The target was an HTH arsR-type domain-containing protein: MQDAADDASELLKALANRHRLLILCQLIDGERSVGQLAEFLGIRDSTVSQHLALLRRDRIIAGRRDGQTIWYRIESEPARNVIAALYGSFCAV

The starting binder was a 115-residue nanobody: QLQLVESGGGLVQAGGSMRLSCAASRNIAGYAVGWHRQAPGKQRELVAKIFGKIPFYADSVKGRFTISRDNTKNTVYLQMNSLKVEDTAVYYCAAGSFGSSEIYWGQGTQVTVSS

Co-folded model of the target and the binder:
């Protein structure tokens, strides 16, 4: 049986990773490709793809294909809200 | 390097309004942008910041100031209403990202509120 606490916990587990947090921050106001995210994070495309697969499985992000490129965006509003709260608390800007 | 240039400052009477602009030298999508101010003899303080489209405000300006951004123009705005003499300061634009400790600052614009 799935209740609100279970849903929130699963979201937090999906976000509990430095790379996934940074990926979501990069997606907060637009779409990005695997290559763009990998360049930003300074890691391999394959590592980014693994994180994107987990985020997509949990329906936190969605992808759209445009030619040979998949463009990812945040789909989950709860995820968007959590990222914003973390930014407000931790980012010095 | 990201460069930020503030504009729109000047002299205004208490109760008046003013809009500040922060123009970035390149695309600011993915950056958080904040307005800070520094009054004479005081420490620089956060006024408002925006991440994506989500704003955050200092208690002293909440309800009077509105921050917004236009990524197509690489510009962030601060609309200041119901200005008080206490709002007199040099206003600085700052930009940064969650994954970096580097913060880019503009040179500031003077706002003076006369009674």
């Amino acid at each position: 049986m799935q209740d609100a606490a279970d849903d929130a916990s699963e979201l937090l587990k999906a976000l509990a990773n430095r790379h996934r947090l940074l990926i979501l921050c990069q997606l907060i106001d637009g779409e990005r490709s695997v290559g763009q995210l990998a360049e930003f994070l300074g890691i391999r495309d394959s590592t980014v793809s693994q994180h994107l697969a987990l985020l997509r499985r949990d329906r936190i992000i969605a992808g759209r294909r445009d030619g040979q490129t998949i463009w990812y965006r945040i789909e989950s509003e709860p995820a968007r809200n959590v990222i914003a709260a973390l930014y407000g608390s931790f980012c010095a800007v | 390097q990201l460069q930020l240039v503030e504009s729109g400052g000047g002299l205004v009477q208490a109760g008046g309004s003013m809009r500040l602009s922060c123009a970035a030298s390149r695309n600011i999508a993915g950056y958080a942008v904040g307005w800070h101010r520094q009054a004479p003899g005081k420490q620089r303080e956060l006024v408002a910041k925006i991440f994506g489209k989500i704003p955050f405000y200092a208690d002293s300006v909440k309800g009077r100031f509105t921050i917004s951004r236009d990524n197509t123009k690489n510009t962030v705005y601060l609309q200041m209403n119901s200005l008080k003499v206490e709002d007199t300061a040099v206003y600085y634009c700052a930009a940064g990202s969650f994954g970096s400790s580097e913060i880019y600052w503009g040179q500031g614009t003077q706002v003076t509120v006369s009674s």

The site comprised two helical stretches of the target, around C25 and Y87, and the loop residues following them, including D29 and the terminal V93. All three CDRs made contact, and the binder's framework reached target D29 through R69 and N71. Numbering is sequential along each chain, with no antibody scheme applied. Every structure and every shift in binding described here was computed, not measured. Each mutant was made from the best design so far, the incumbent.

A32L/F51I/G52Y changed three positions: A32 in CDR1 lay against target Y87 and V93, while in CDR2, F51 covered target C25, I28, I83 and Y87, and G52 grazed target I28 and D29. The thing to know about this mutant is that it strengthened the predicted interaction, and it became the incumbent. L32 added target C91, I51 settled on target I28, A84 and Y87, and Y52 spread over target I28, D29 and R80. The larger side chains at 32 and 52 probably filled vacant space, though no single change can take the credit.

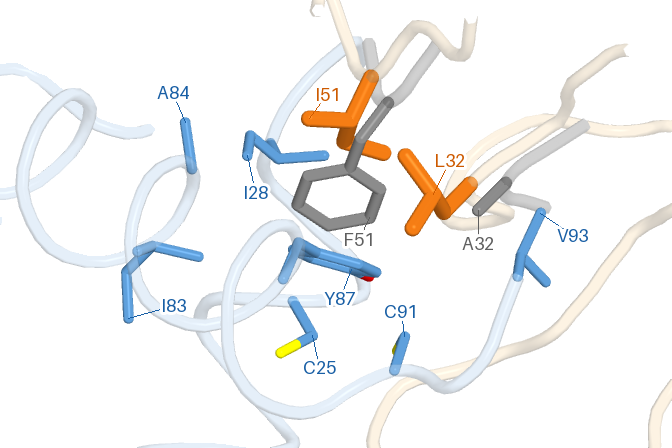
F51I and A32L are shown with old side chains in gray, new ones in orange and target residues, including I28, Y87 and V93, in blue. Throughout, dashed lines are the polar contacts of just the one model drawn; the text follows the consensus of the predictions, so the two can differ.

I51W put an indole where isoleucine had met target I28, A84 and Y87. Its predicted affinity, set against the incumbent, came out far behind. The binder could no longer be placed reliably, suggesting that tryptophan was too bulky for this spot between the helices.

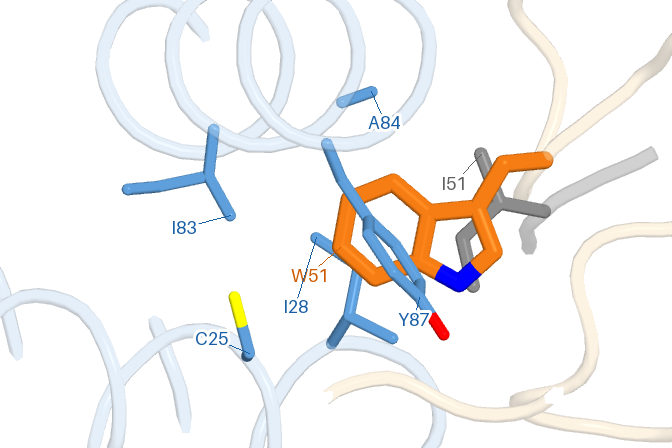
I51W is shown with target C25, I28, I83, A84 and Y87.

I51Y/I103F replaced the same isoleucine along with I103 in CDR3, which rested on target A92. Given these two rings, binding was expected to be greatly diminished. No dependable pose emerged. Crowding at 51 would fit the tryptophan result, but F103 may have contributed.

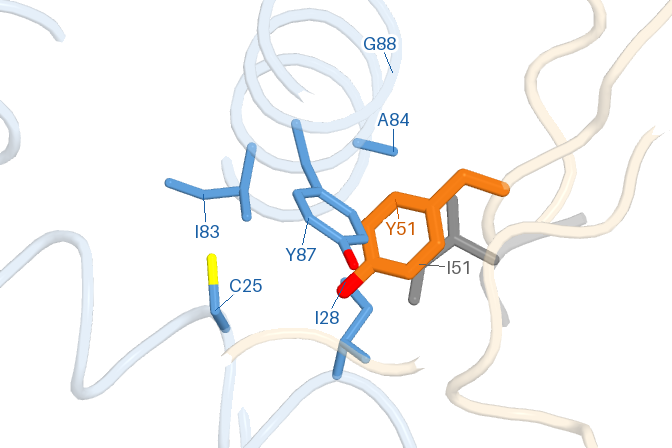
I51Y appears among target residues including I28, A84 and Y87.

L32V/I51F/S97L shortened the leucine lying on target Y87, C91 and V93, restored phenylalanine at 51, and enlarged a CDR3 serine that skimmed target C91. This mutant lost predicted affinity. V32 kept the same partners and F51 added target C25 and I83, but the backbone hydrogen bond from binder G30 to target Y87 disappeared. The extra packing may have come at the cost of CDR1's seating.

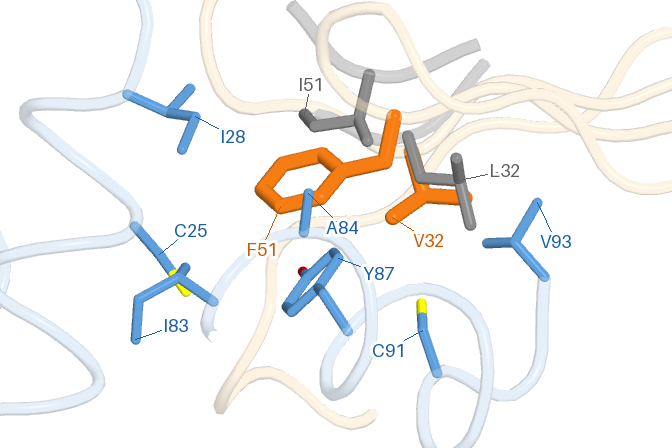
I51F and L32V are drawn near target I28, Y87, C91 and V93.

A29W/I51F/G99V combined that phenylalanine with changes at two peripheral residues, A29 near target D29 and R32, and G99 near target R18 and L22. The computed strength of binding shrank sharply. Without a trustworthy complex to inspect, I could only suspect the combined bulk.

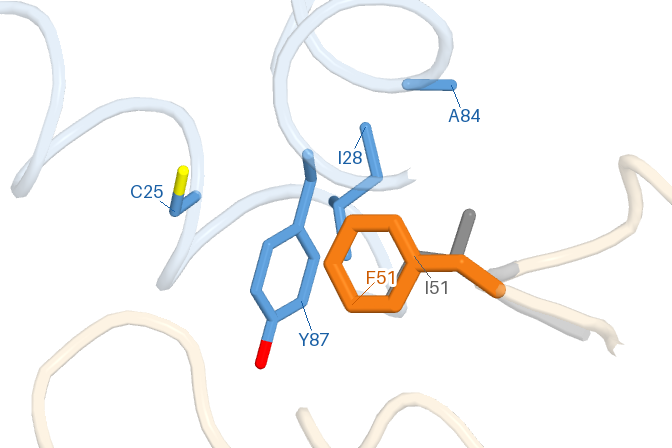
I51F is shown beside target C25, I28, A84 and Y87.

V33L/Y52R altered a valine that brushed target V93 and the tyrosine covering target I28, D29 and R80. In the prediction, this was a severe regression from the incumbent. No convincing pose remained. Arginine might have paired with target D29, but it also gave up the ring and could have been repelled by target R80.

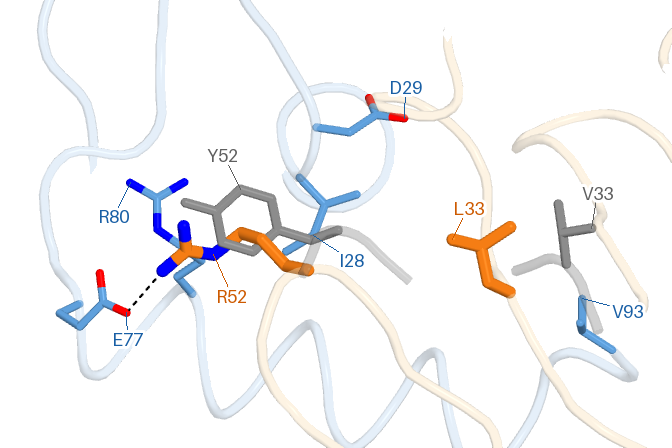
Y52R and V33L appear with target I28, D29, E77, R80 and V93.

F98A removed the CDR3 ring that lay across target C25, L86, Y87 and F90. The point here is that it weakened the modelled interaction. Alanine retained target C25 and Y87 and made a backbone hydrogen bond to the latter, but no longer reached target L86 or F90. The loss of buried hydrophobic surface was the likely cost.

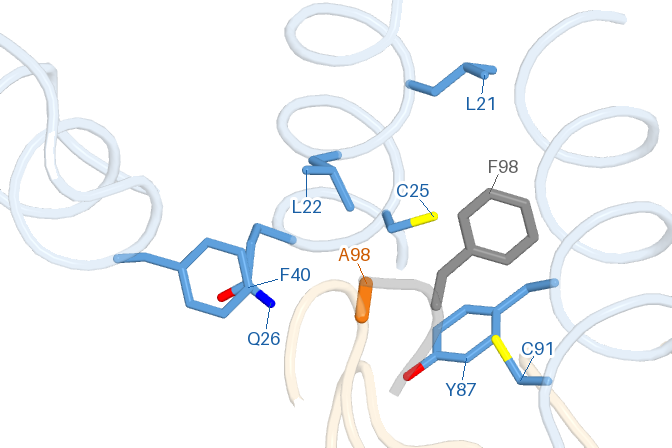
F98A is drawn with target residues including L22, C25 and Y87.

G34D/I51L changed a glycine at the edge of target V93 and the isoleucine on target I28, A84 and Y87. Against the incumbent, its computed affinity trailed badly. The binder found no secure placement. A carboxylate may have been hard to accommodate at 34, although leucine's different branching could also have mattered.

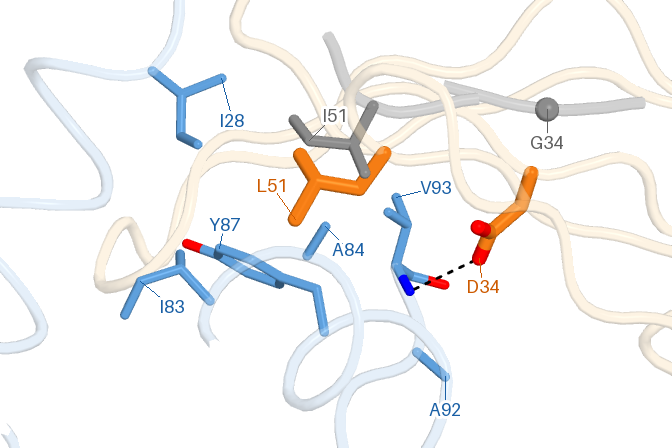
I51L and G34D are shown near target I28, A84, Y87 and V93.

I51L/F56R/G99K repeated the leucine and put positive charges at F56, which rested on target G88, and G99, just within reach of target R18 and L22. Much poorer binding was expected of this mutant. Its pose was unresolved, and repulsion from target R18, loss of the ring at 56 and the leucine itself were all plausible causes.

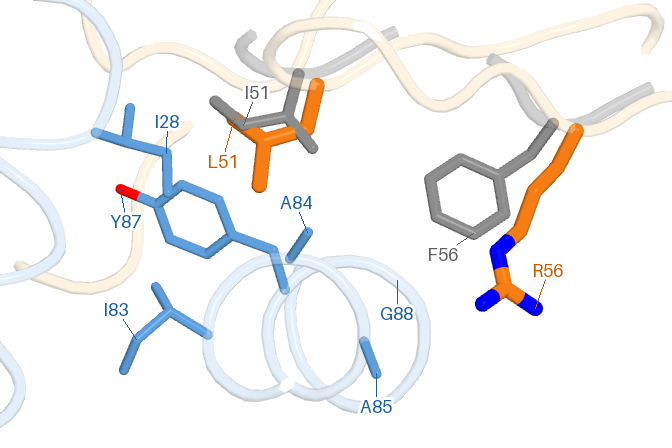
I51L and F56R appear beside target I28, A84, Y87 and G88.

L32M/Y52N replaced the leucine on target Y87, C91 and V93 and the tyrosine on target I28, D29 and R80. The binder lost a great deal of predicted affinity. Methionine kept all of leucine's partners, whereas asparagine held only target I28. That made the missing tyrosine the likelier cause, without clearing the more flexible methionine.

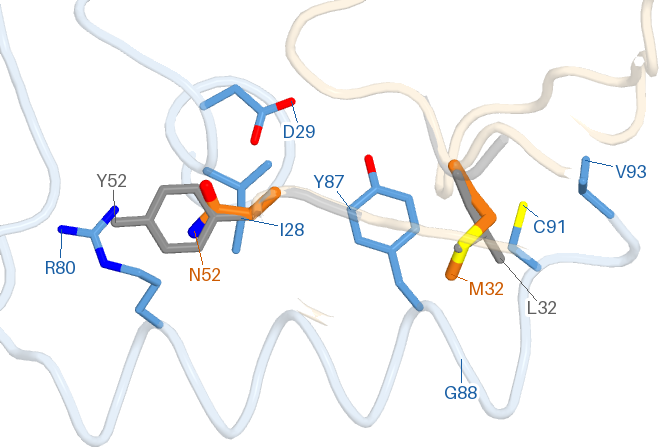
L32M and Y52N are drawn with target I28, D29, R80, Y87 and C91.

G30R/V33W enlarged two CDR1 residues: G30, whose backbone hydrogen-bonded to target D29 and Y87, and V33, on the fringe of target V93. The modelled strength of binding fell. R30 hydrogen-bonded to target Q26, but lost the bond to target D29 and sat close to target R32, where like charges probably exacted a price. W33 still made little contact.

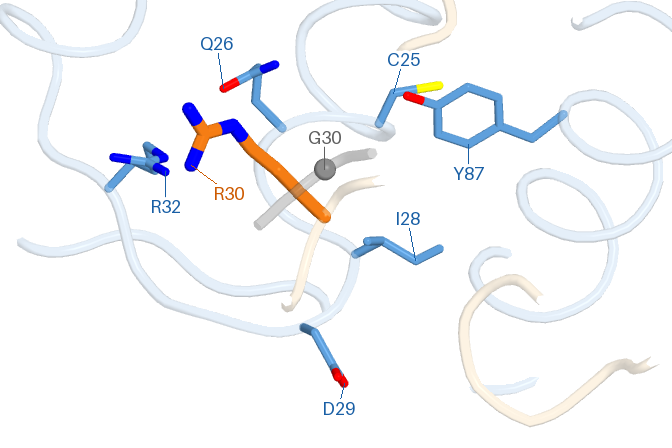
G30R is shown among target Q26, D29, R32 and Y87.

G30T/F98L changed that same glycine and the phenylalanine spanning target C25, L86, Y87 and F90. This was a predicted improvement, and both changes were carried forward. T30 gave up the bond to target D29 but kept the one to target Y87 and leaned on target Q26 and I28. L98 held its partners apart from target F90, and binder I54 picked up target N81. Threonine plausibly added packing without charge while leucine preserved enough hydrophobic cover, though neither was tested alone.

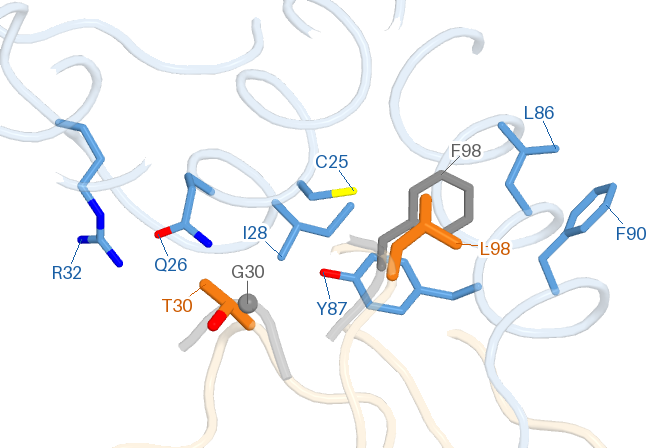
F98L and G30T appear with target C25, Q26, I28, L86, Y87 and F90.

Y52D/I54D/G96D put aspartates in place of Y52 on target I28, D29 and R80, I54 on target N81 and A84, and G96, which lightly met target Y87, C91 and V93. Above all, this greatly weakened the predicted interaction. No credible complex formed, probably because packing side chains had given way to charges that are costly to bury.

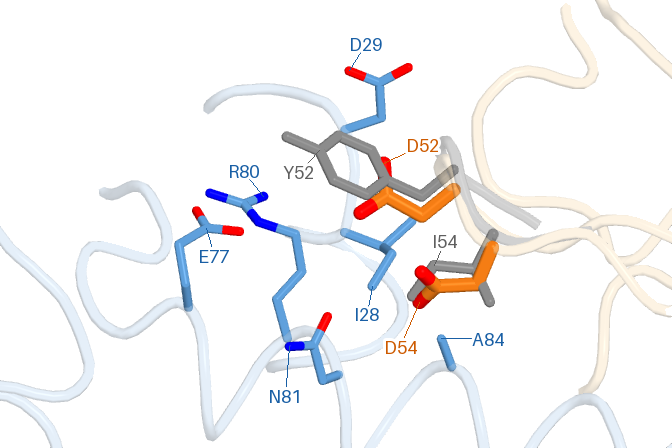
Y52D and I54D are laid onto the earlier design's pose, near target D29, R80, N81 and A84.

G99I added a branched side chain where glycine had scarcely reached target L22. Its modelled affinity came out behind the incumbent's. I99 did pack against target L22 and F40, so the contacts did not explain the loss. CDR3 may have needed glycine's backbone freedom.

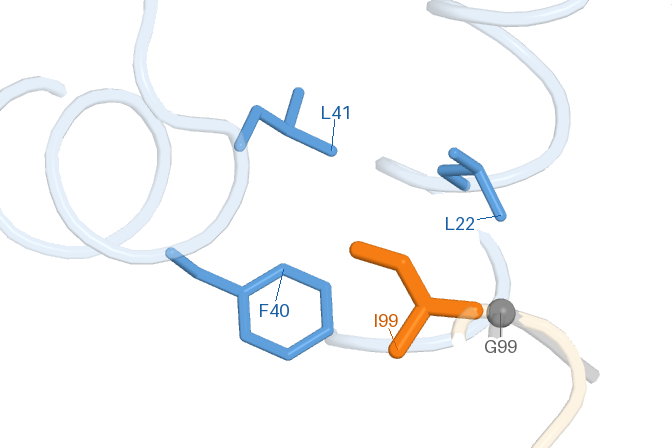
G99I is drawn beside target L22, F40 and L41.

L32I/S97T moved the branch point of the leucine on target Y87, C91 and V93 and added a methyl to the serine skirting target Y87 and C91. Given this pair, expected binding was essentially unaltered, and the incumbent stayed. Both positions kept their partners and binder L98 added target C91, consistent with conservative changes.

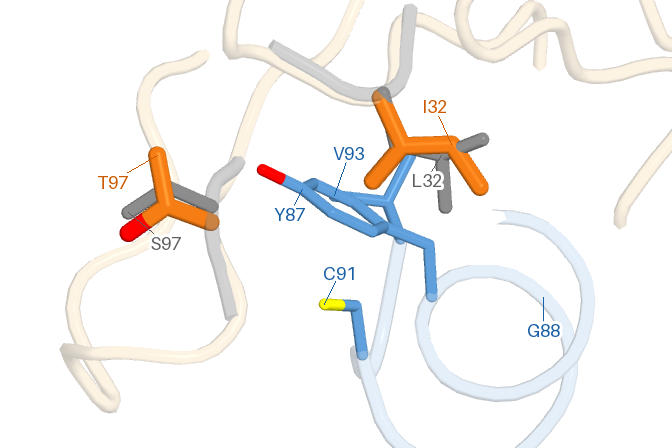
L32I and S97T are shown with target Y87, G88, C91 and V93.

S97T alone changed that serine beside target Y87 and C91, leaving L32 in place. The mutant gained predicted affinity and became the incumbent. Its contacts stayed marginal and offered no explanation, though threonine's branching may have steadied CDR3. By comparison, L32I had apparently offset this benefit in the preceding mutant.

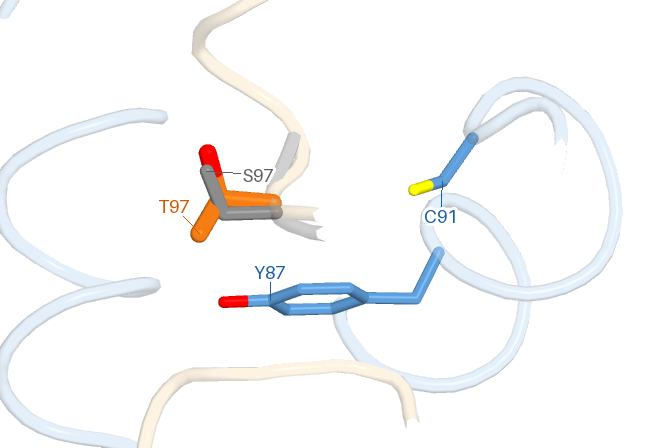
S97T appears next to target Y87 and C91.

T30D/L32D/V33A reworked CDR1, where T30 touched target Q26 and hydrogen-bonded to target Y87, L32 covered target Y87, C91 and V93, and V33 grazed that valine. The computed strength of binding dropped steeply. No pose could be trusted, and I suspected chiefly the charge at 32, facing a hydrophobic patch.

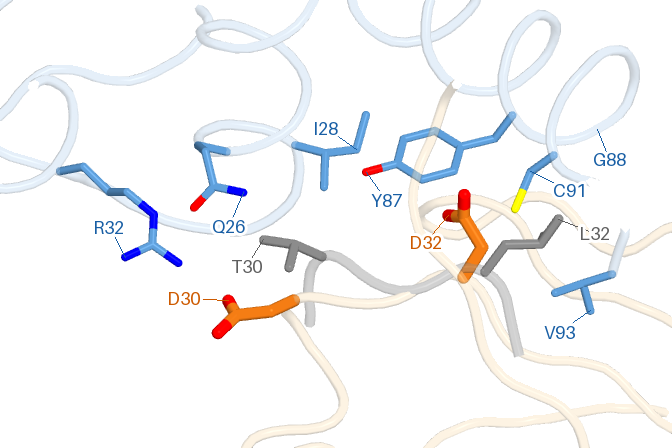
L32D and T30D are laid onto the earlier design's pose, near target Q26, Y87, C91 and V93.

I51F/L98F restored the starting rings in place of I51, on target I28, A84 and Y87, and L98, on target C25, L86 and Y87. The prediction was a large step back from the incumbent. F51 added target I83 and F98 added target L21 and F90, but binder N71 lost its hydrogen bond to target D29. The contacts hardly accounted for so large a loss; perhaps the two rings together shifted the binder's seating.

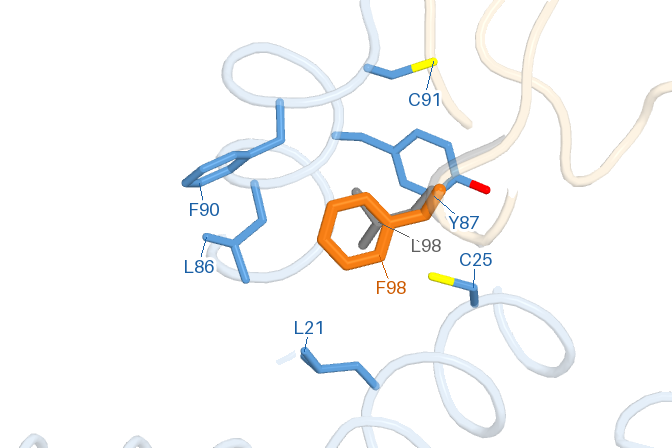
L98F is drawn with target L21, C25, L86, Y87, F90 and C91.

The best design overall was G30T/A32L/F51I/G52Y/S97T/F98L, with a confidently modelled interface and far better predicted binding than the start: QLQLVESGGGLVQAGGSMRLSCAASRNIATYLVGWHRQAPGKQRELVAKIIYKIPFYADSVKGRFTISRDNTKNTVYLQMNSLKVEDTAVYYCAAGTLGSSEIYWGQGTQVTVSS

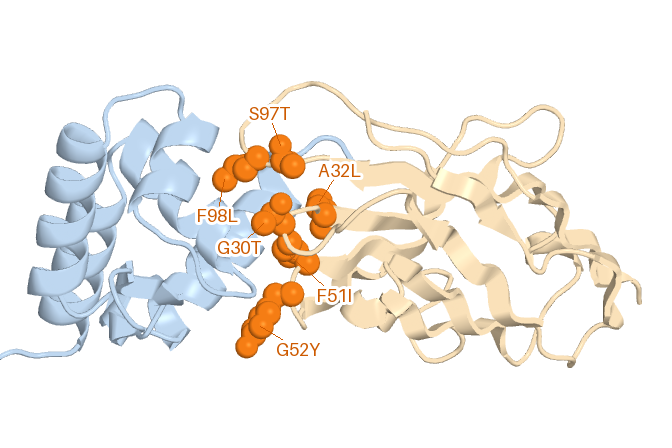
The whole final complex is shown with the target in pale blue, the binder in pale orange and side chains that differ from the start as orange spheres.

For this target, the predictions favored surrounding its Y87 with medium-sized aliphatic side chains: binder L32 toward target C91 and V93, I51 toward target I28 and A84, and L98 toward target C25 and L86. They also favored a tyrosine at binder position 52 across target D29 and R80, a small neutral residue at 30, threonine at 97 and glycine at 99. Around this core, binder I54, F56 and I103 supplied packing, while K49 hydrogen-bonded to the target backbone at G88 and V93, and N71 to target D29.

The clearest things to avoid in the binder were tryptophan at 51, alanine at 98 and isoleucine at 99, each tested alone. Every mutant that introduced another ring at 51, or a charge anywhere, also had weaker predicted binding, although those changes always came with others. Extra contacts alone were a poor guide, and the predictions generally preferred uncharged side chains sized to the space available.